The target is the UPF0235 protein D0544_06610 from Oceanospirillales.

Target sequence: MDQPLPFAWQDNRLILSLLLQPKASANRFCDLKEGRIKVQIKAPPVDGKANSELITFLAKQFRTPKGAVFLISGESSRRKRVAIESPKCLPEPLLRLGLAAPE

Starting binder: MSEFEELAAEVLRYLKENGLSKERAEFVFIAKNYPKLKEDPDSTEEDREAFVRNFRRMFESMKRRYEEAKRAAQ

A model of the two together, with the target as the first chain:
């Protein structure tokens, strides 16, 4: 029985299930953990700084405006769901984790 | 009212009038991202314009699917 990946497409919208690690030394995608994409974020987990840094990081990685990156759930939680509307590219670390273009 | 405020009001009214309470709660949560984007000193006008465009796109996509499902059930 296959486990679902932490990726889903709704038309051209990519939904990601993330596990955030704030206060890291760099912004980066990491391995899967607890069925989620672990993401290291430089910012501390206070006053929305980690959320803002995450949005900026994802926008850069997918080559989209910040306005194409939406936090869907997990505003105050390490377990976050994010939507990316019409990403321009798919980052290599996520391709290695099994992300593919929509069919 | 601003362009986004007008759009959000239209979206939430449609969802309320059609009894789509789960979807309404989701769009309220998504709409809360807009003031945060406006307050971000690093955000650009393009970032804010893209937010409005993509918020509208998300609503229109949901609306299309709802209307199609409603028609098919008649």
């Amino acid at each position: 029985m296959d486990q679902p990946l932490p990726f889903a497409w709704q038309d051209n919208r990519l939904i990601l299930s993330l596990l955030l690690q704030p206060k890291a030394s760099a912004n980066r995608f990491c391995d899967l953990k607890e069925g989620r994409i672990k993401v290291q974020i430089k910012a501390p987990p206070v006053d929305g700084k980690a959320n803002s840094e995450l949005i900026t990081f994802l926008a850069k990685q997918f080559r989209t405006p910040k306005g194409a990156v939406f936090l869907i759930s997990g505003e105050s939680s390490r377990r976050k769901r994010v939507a990316i509307e019409s990403p321009k590219c798919l980052p290599e670390p996520l391709l290695r984790l099994g992300l593919a273009a929509p069919e | 009212m601003s362009e986004f405020e007008e759009l959000a009001a239209e979206v939430l009214r449609y969802l309320k009038e059609n009894g789509l309470s789960k979807e309404r709660a989701e769009f309220v949560f998504i709409a809360k991202n807009y003031p945060k984007l406006k307050e971000d000193p690093d955000s650009t006008e393009e970032d804010r314009e893209a937010f409005v465009r993509n918020f509208r796109r998300m609503f229109e996509s949901m609306k299309r699917r709802y209307e199609e499902a409603k028609r098919a059930a008649q």

Nothing here was measured: the structures and all effects on binding are computed.

## Round 1: N33Q

Asn33, in the binder's second helix, only grazes Leu71 on a strand of the target. With glutamine in its place, computed binding goes up sharply, and N33Q is carried forward.

Gln33 packs against Leu71 and hydrogen-bonds to its backbone, while binder Glu46 gains contact with target Pro65. The extra methylene probably brings the amide within reach of a main-chain group that asparagine falls short of.

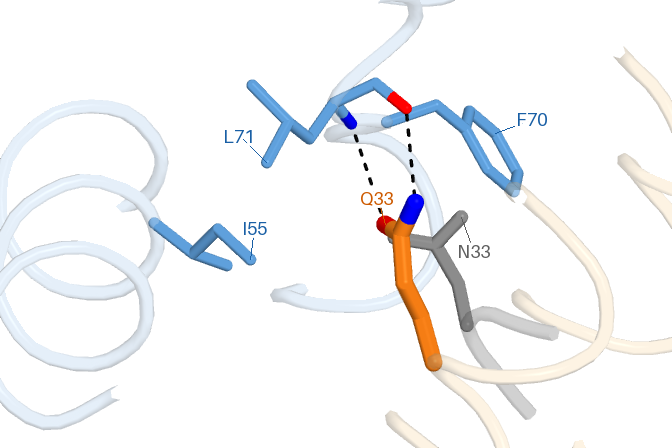
N33Q beside target Ile55, Phe70 and Leu71, with the old side chain gray, the new one orange and target residues blue. The close-ups each come from a single predicted structure, whose polar contacts are dashed; a bond that most other predictions lack is treated as absent in the text.

## Round 2: D47Q

Asp47, in the binder's third helix, rests against target Lys66 and hydrogen-bonds to its backbone. Glutamine here is predicted to be severely damaging.

The binder no longer has a reliable placement, so there are no new contacts to read. Lys66 lies at the start of a short target helix, where backbone NH groups tend to be exposed. A short carboxylate suits such a site, and a longer, neutral amide may be a poor substitute.

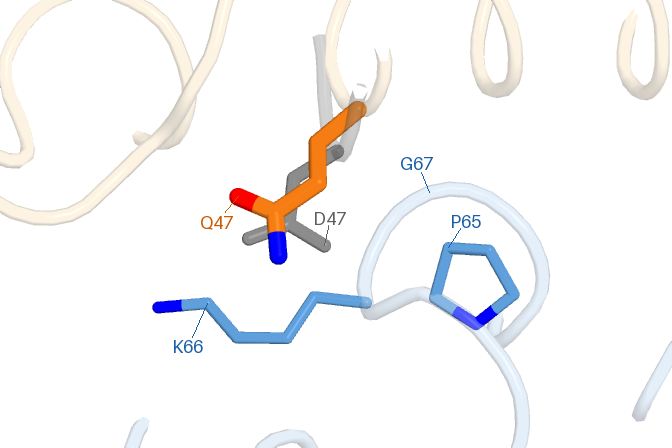
D47Q with target Pro65, Lys66 and Gly67.

## Round 3: A50Y/R57K

Both positions are in the binder's third helix: Ala50 sits against target Pro65 and Gly67, and Arg57 packs and forms a salt bridge with target Glu85. The modelled interface deteriorates badly.

No convincing complex emerges. Lysine keeps the positive charge, whereas tyrosine puts a large ring where a methyl group fitted, so crowding at position 50 is my first suspicion, although the pair cannot be separated.

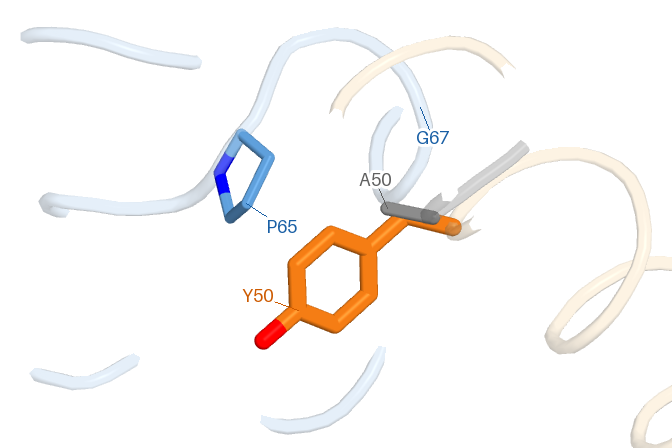
A50Y with target Pro65 and Gly67.

## Round 4: V11A/F29L

Val11, in the binder's first helix, has no persistent contact with the target. Phe29, in the second, lies across target Leu71, Ile72, Ser73 and Glu75. The pair is predicted to be highly advantageous, and both substitutions join N33Q in the best design so far.

Leu29 covers the same four residues, and Ala11 remains out of contact. The gains are nearby: binder Glu26 forms a salt bridge with target Arg81, binder Ile30 reaches target Ile72, and binder Lys32 takes over from Lys36 in pairing with target Glu75. The smaller leucine may let this helix settle more snugly on the strand, but V11A could also contribute through the binder's own packing.

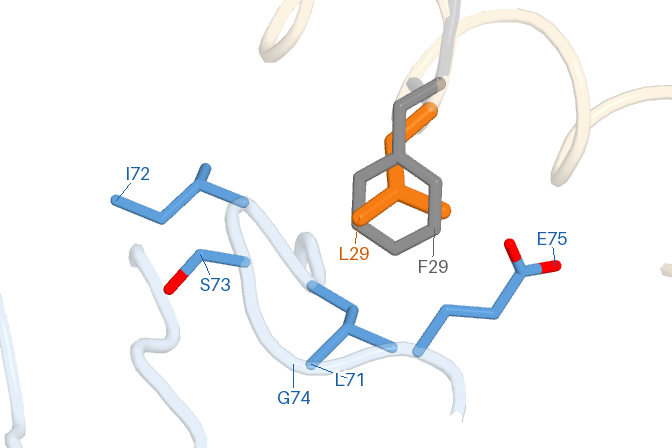
F29L with target Leu71, Ile72, Ser73, Gly74 and Glu75.

## Round 5: E26P/I30E

Binder Glu26 pairs with target Arg81, and Ile30, one turn along, packs on target Phe70 and Ile72. Computed binding falls steeply.

The model cannot place this binder with any certainty. Either substitution could be responsible: proline removes the salt bridge and can distort a helix, while glutamate pushes a charge against a hydrophobic patch.

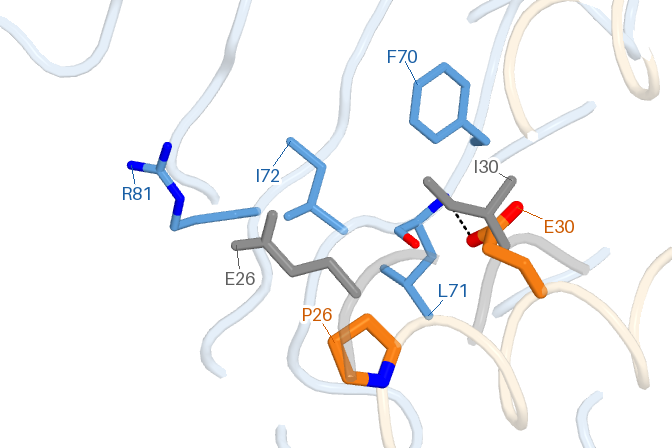
I30E and E26P with target Phe70, Leu71, Ile72 and Arg81.

## Round 6: D40E/A50R

Asp40, in a binder loop, forms a salt bridge with target Lys66, and binder Ala50 touches target Pro65 and Gly67. The result is a large deterioration of the modelled interface.

Glu40 keeps the salt bridge, but Arg50 contacts only Pro65. Binder Asp47 loses both its packing and its hydrogen bond to Lys66, and binder Glu46 leaves Pro65. As with tyrosine, a bulky residue at position 50 seems likely to prop the third helix away from the target.

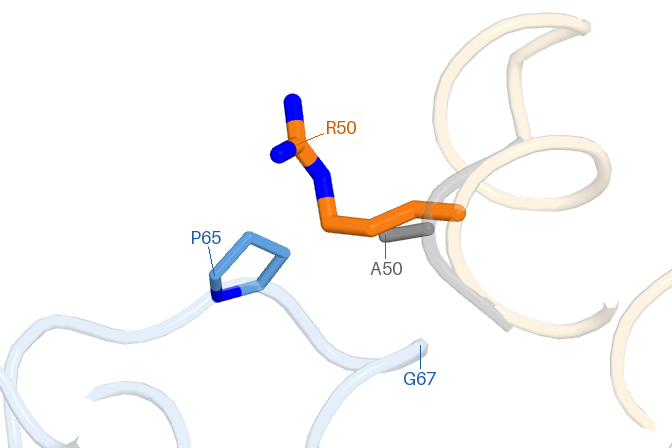
A50R with target Pro65 and Gly67.

## Round 7: F51Y/R65N

In the binder's third helix, Phe51 packs on target Gly67 and Phe70, and Arg65 lies near the like charge of target Arg13. Computed binding goes down.

Tyr51 keeps the same partners, and Asn65 makes no lasting contact. Removing a repulsion ought to help, so the contacts do not explain the loss. Possibly the tyrosine hydroxyl is costly to bury.

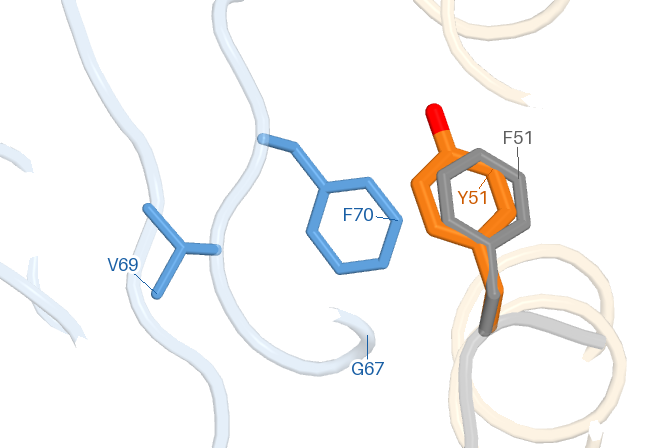
F51Y with target Gly67, Val69 and Phe70.

## Round 8: E26D/K32E

These two residues of the binder's second helix each make a salt bridge, Glu26 with target Arg81 and Lys32 with target Glu75. Changing both is predicted to be very damaging.

Asp26 has no stable partner, Glu32 faces a like charge in Glu75, and binder Leu29 slips off target Leu71 and Ser73. One side chain appears too short and the other has the opposite charge to the one needed, which together may loosen the helix.

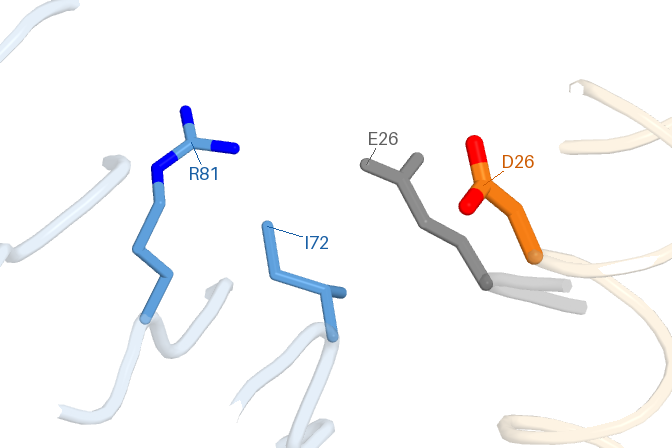
E26D with target Ile72 and Arg81.

## Round 9: D40E

This time the binder's Asp40, the loop residue paired with target Lys66, is changed alone. The substitution is predicted to be tolerated, with essentially no change, and it is not kept.

Glu40 preserves the salt bridge and adds a hydrogen bond to target Ser52, and binder Asp42 also pairs with Lys66. Such polar contacts may gain little in competition with water. The result points to A50R as the main cause of the loss in round 6.

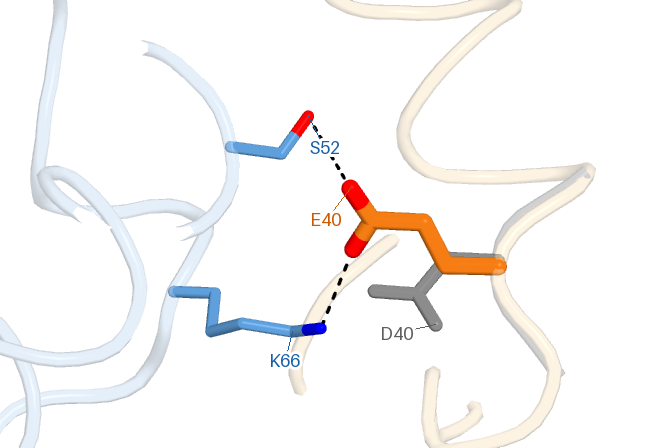
D40E with target Ser52 and Lys66.

## Round 10: D47G

Glycine removes the side chain with which binder Asp47 packs on target Lys66 and bonds to its backbone. The modelled interface deteriorates greatly.

Gly47 only brushes target Pro65 and Gly67. Binder Glu46 loses Pro65 and binder Ala50 loses Gly67, suggesting that the aspartate holds this whole end of the helix in place. Glycine's low helix propensity may add to the cost.

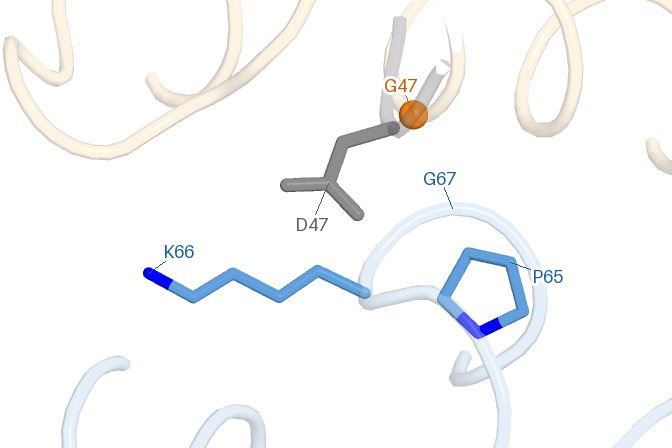
D47G with target Pro65, Lys66 and Gly67.

## Round 11: Q33S/D42P

Binder Gln33 packs on target Leu71 and bonds to its backbone, while Asp42, in the binder's loop, hardly meets target Lys66. Down goes computed binding, by a wide margin.

There is no dependable model of the complex. Serine is presumably too short to reach the strand, consistent with round 1, though proline may also disturb the loop.

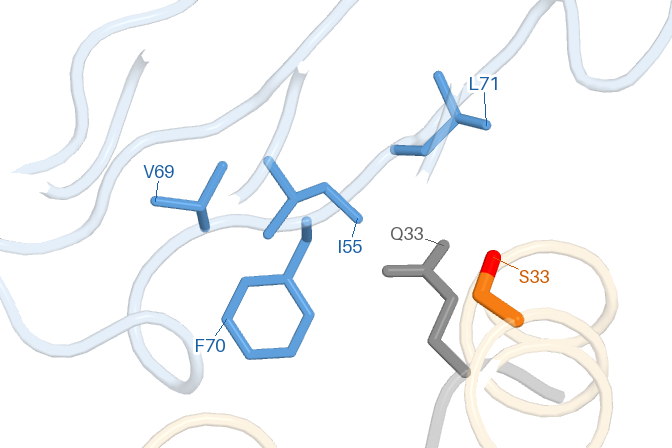
Q33S with target Ile55, Val69, Phe70 and Leu71.

## Round 12: F51M/N54D

Binder Phe51 lies on target Gly67 and Phe70. Binder Asn54 hydrogen-bonds to the Gly67 backbone and packs on target Phe70 and Glu85. The prediction is for heavy damage.

Met51 retains both contacts. Asp54 touches target Ala68, Phe70 and Glu85, but loses the hydrogen bond and sets its charge beside that of Glu85. Asparagine can donate to a backbone carbonyl and aspartate cannot, which offers a likely explanation, although losing the ring at 51 may matter too.

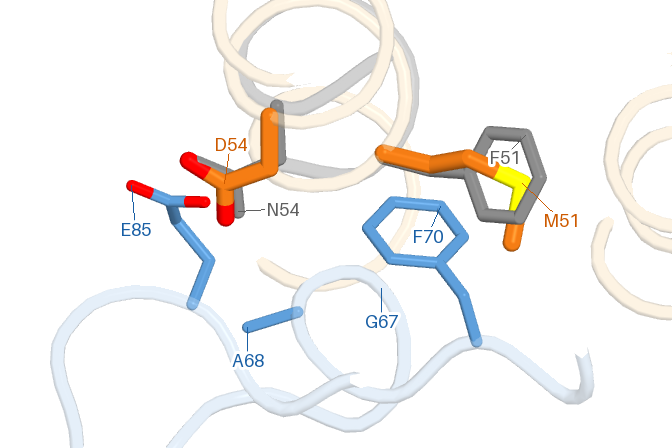
N54D and F51M with target Gly67, Ala68, Phe70 and Glu85.

## Round 13: E26D/L29A

Binder Glu26 pairs with target Arg81, and binder Leu29 spans target Leu71, Ile72, Ser73 and Glu75. With both shortened, the modelled interface becomes much poorer.

Asp26 packs on Ile72 without the salt bridge, and Ala29 scarcely reaches Ile72. Binder Ile30 loses Ile72, and Glu75 switches back from binder Lys32 to Lys36. The contacts gained in round 4 are thus undone. Leucine may be about the right size, with alanine too small to cover the strand.

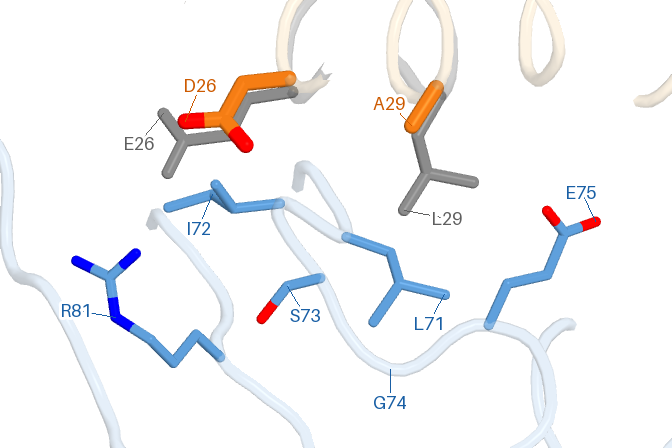
L29A and E26D with target Leu71, Ile72, Ser73, Gly74, Glu75 and Arg81.

## Round 14: D47I

A branched hydrophobic side chain replaces binder Asp47, the hydrogen-bond partner of the target's Lys66 backbone. Computed binding drops.

Ile47 makes only glancing contact with target Lys66 and Gly67. Binder Leu37 loses Lys66, and binder Glu46 and Ala50 both lose Pro65. Since glutamine, glycine and isoleucine all fall short, the site seems to need aspartate's combination of length and charge.

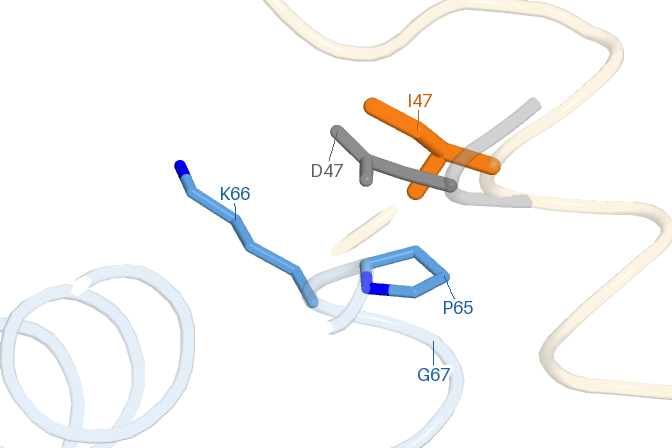
D47I with target Pro65, Lys66 and Gly67.

## Round 15: E26D/N54H

Glu26 is the binder's link to target Arg81, and Asn54 bonds to the target's Gly67 backbone while touching Phe70 and Glu85. This combination is predicted to be strongly damaging.

Asp26 holds no consistent contact. His54 packs on target Ala68, Phe70 and Glu85 without the hydrogen bond, and binder Arg57 stops packing on Glu85. Histidine is a possible donor, but its ring probably cannot match the amide's geometry. With two polar links gone, the blame cannot be divided.

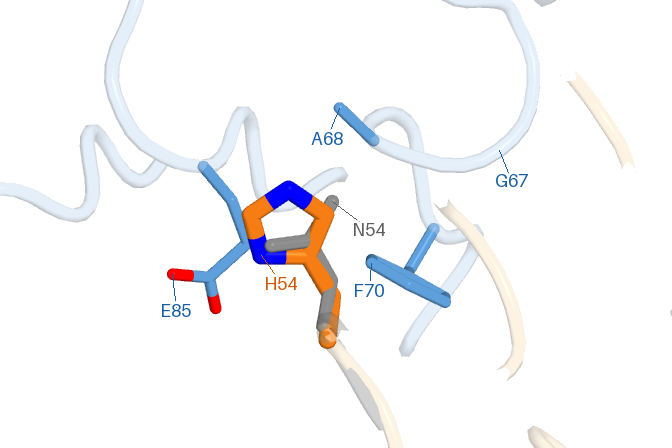
N54H with target Gly67, Ala68, Phe70 and Glu85.

## Round 16: E26F/N54D

The same binder positions change again: Glu26, paired with target Arg81, and Asn54, bonded to the backbone of target Gly67. A large fall in computed binding follows.

The binder's position on the target becomes uncertain. Phenylalanine cannot form the salt bridge, and aspartate probably repeats the conflict with target Glu85 seen in round 12.

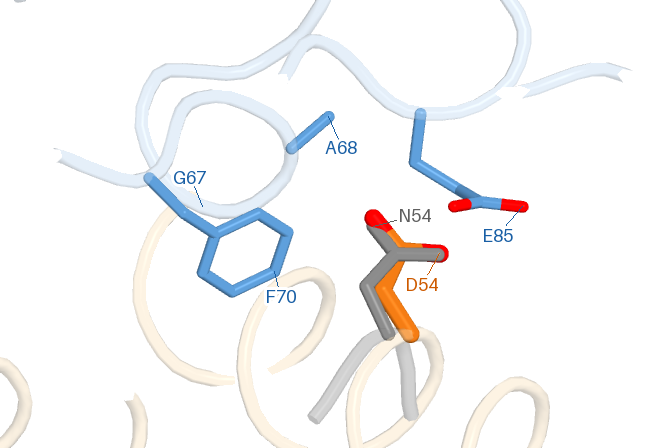
N54D with target Gly67, Ala68, Phe70 and Glu85.

## Round 17: L15A/M58L

Leu15, in the binder's first helix, makes no sustained contact with the target, while Met58, in the third, packs on target Arg13 and Phe70. The modelled interface improves, and both substitutions are kept.

Leu58 has the same partners, and Ala15 stays out of contact. Binder Gln33 adds a hydrogen bond to the target's Val69 backbone, Ser61 bonds to target Arg13, and Glu26 packs on target Ile72, while Arg57 gives up its packing on target Glu85. The less flexible leucine may seat better on Phe70, or Ala15 may let the helices shift.

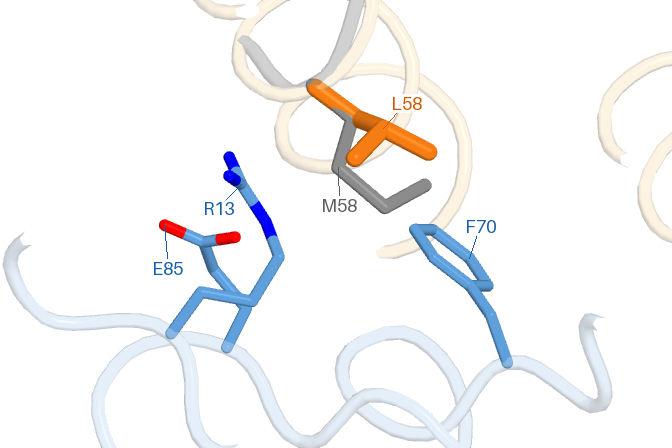
M58L with target Arg13, Phe70 and Glu85.

## What the predictions favor

The best design overall carries V11A/L15A/F29L/N33Q/M58L, and its computed binding is far above that of the starting binder.

Final binder: MSEFEELAAEALRYAKENGLSKERAEFVLIAKQYPKLKEDPDSTEEDREAFVRNFRRLFESMKRRYEEAKRAAQ

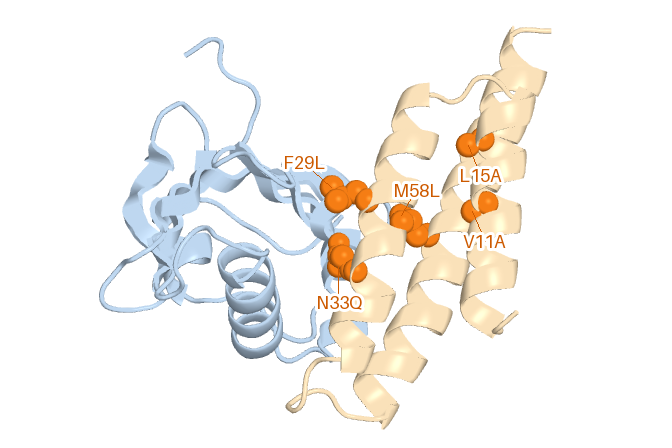
The whole final complex, with the target pale blue, the binder pale orange and side chains that differ from the start as orange spheres.

The predictions favor a binder that covers the target's Phe70 and Ile72 with hydrophobic side chains and satisfies the nearby backbone with polar ones of the right length. Leu29, Ile30, Phe51 and Leu58 supply the packing. Gln33 bonds to the backbone of target Val69 and Leu71, Asp47 to that of Lys66, and Asn54 to that of Gly67. The evidence is cleanest for positions 33 and 47, which were changed alone; most other preferences are inferred from pairs.

Around this core, the models favor complementary charges: glutamate at binder position 26 for target Arg81, lysine at 32 for Glu75, and either acid at 40 for Lys66. They argue against replacing Asp47, adding bulk at 50 against the target's Pro65 and Gly67, shortening the side chains at 26, 29 or 33, and placing a negative charge at 30, 32 or 54.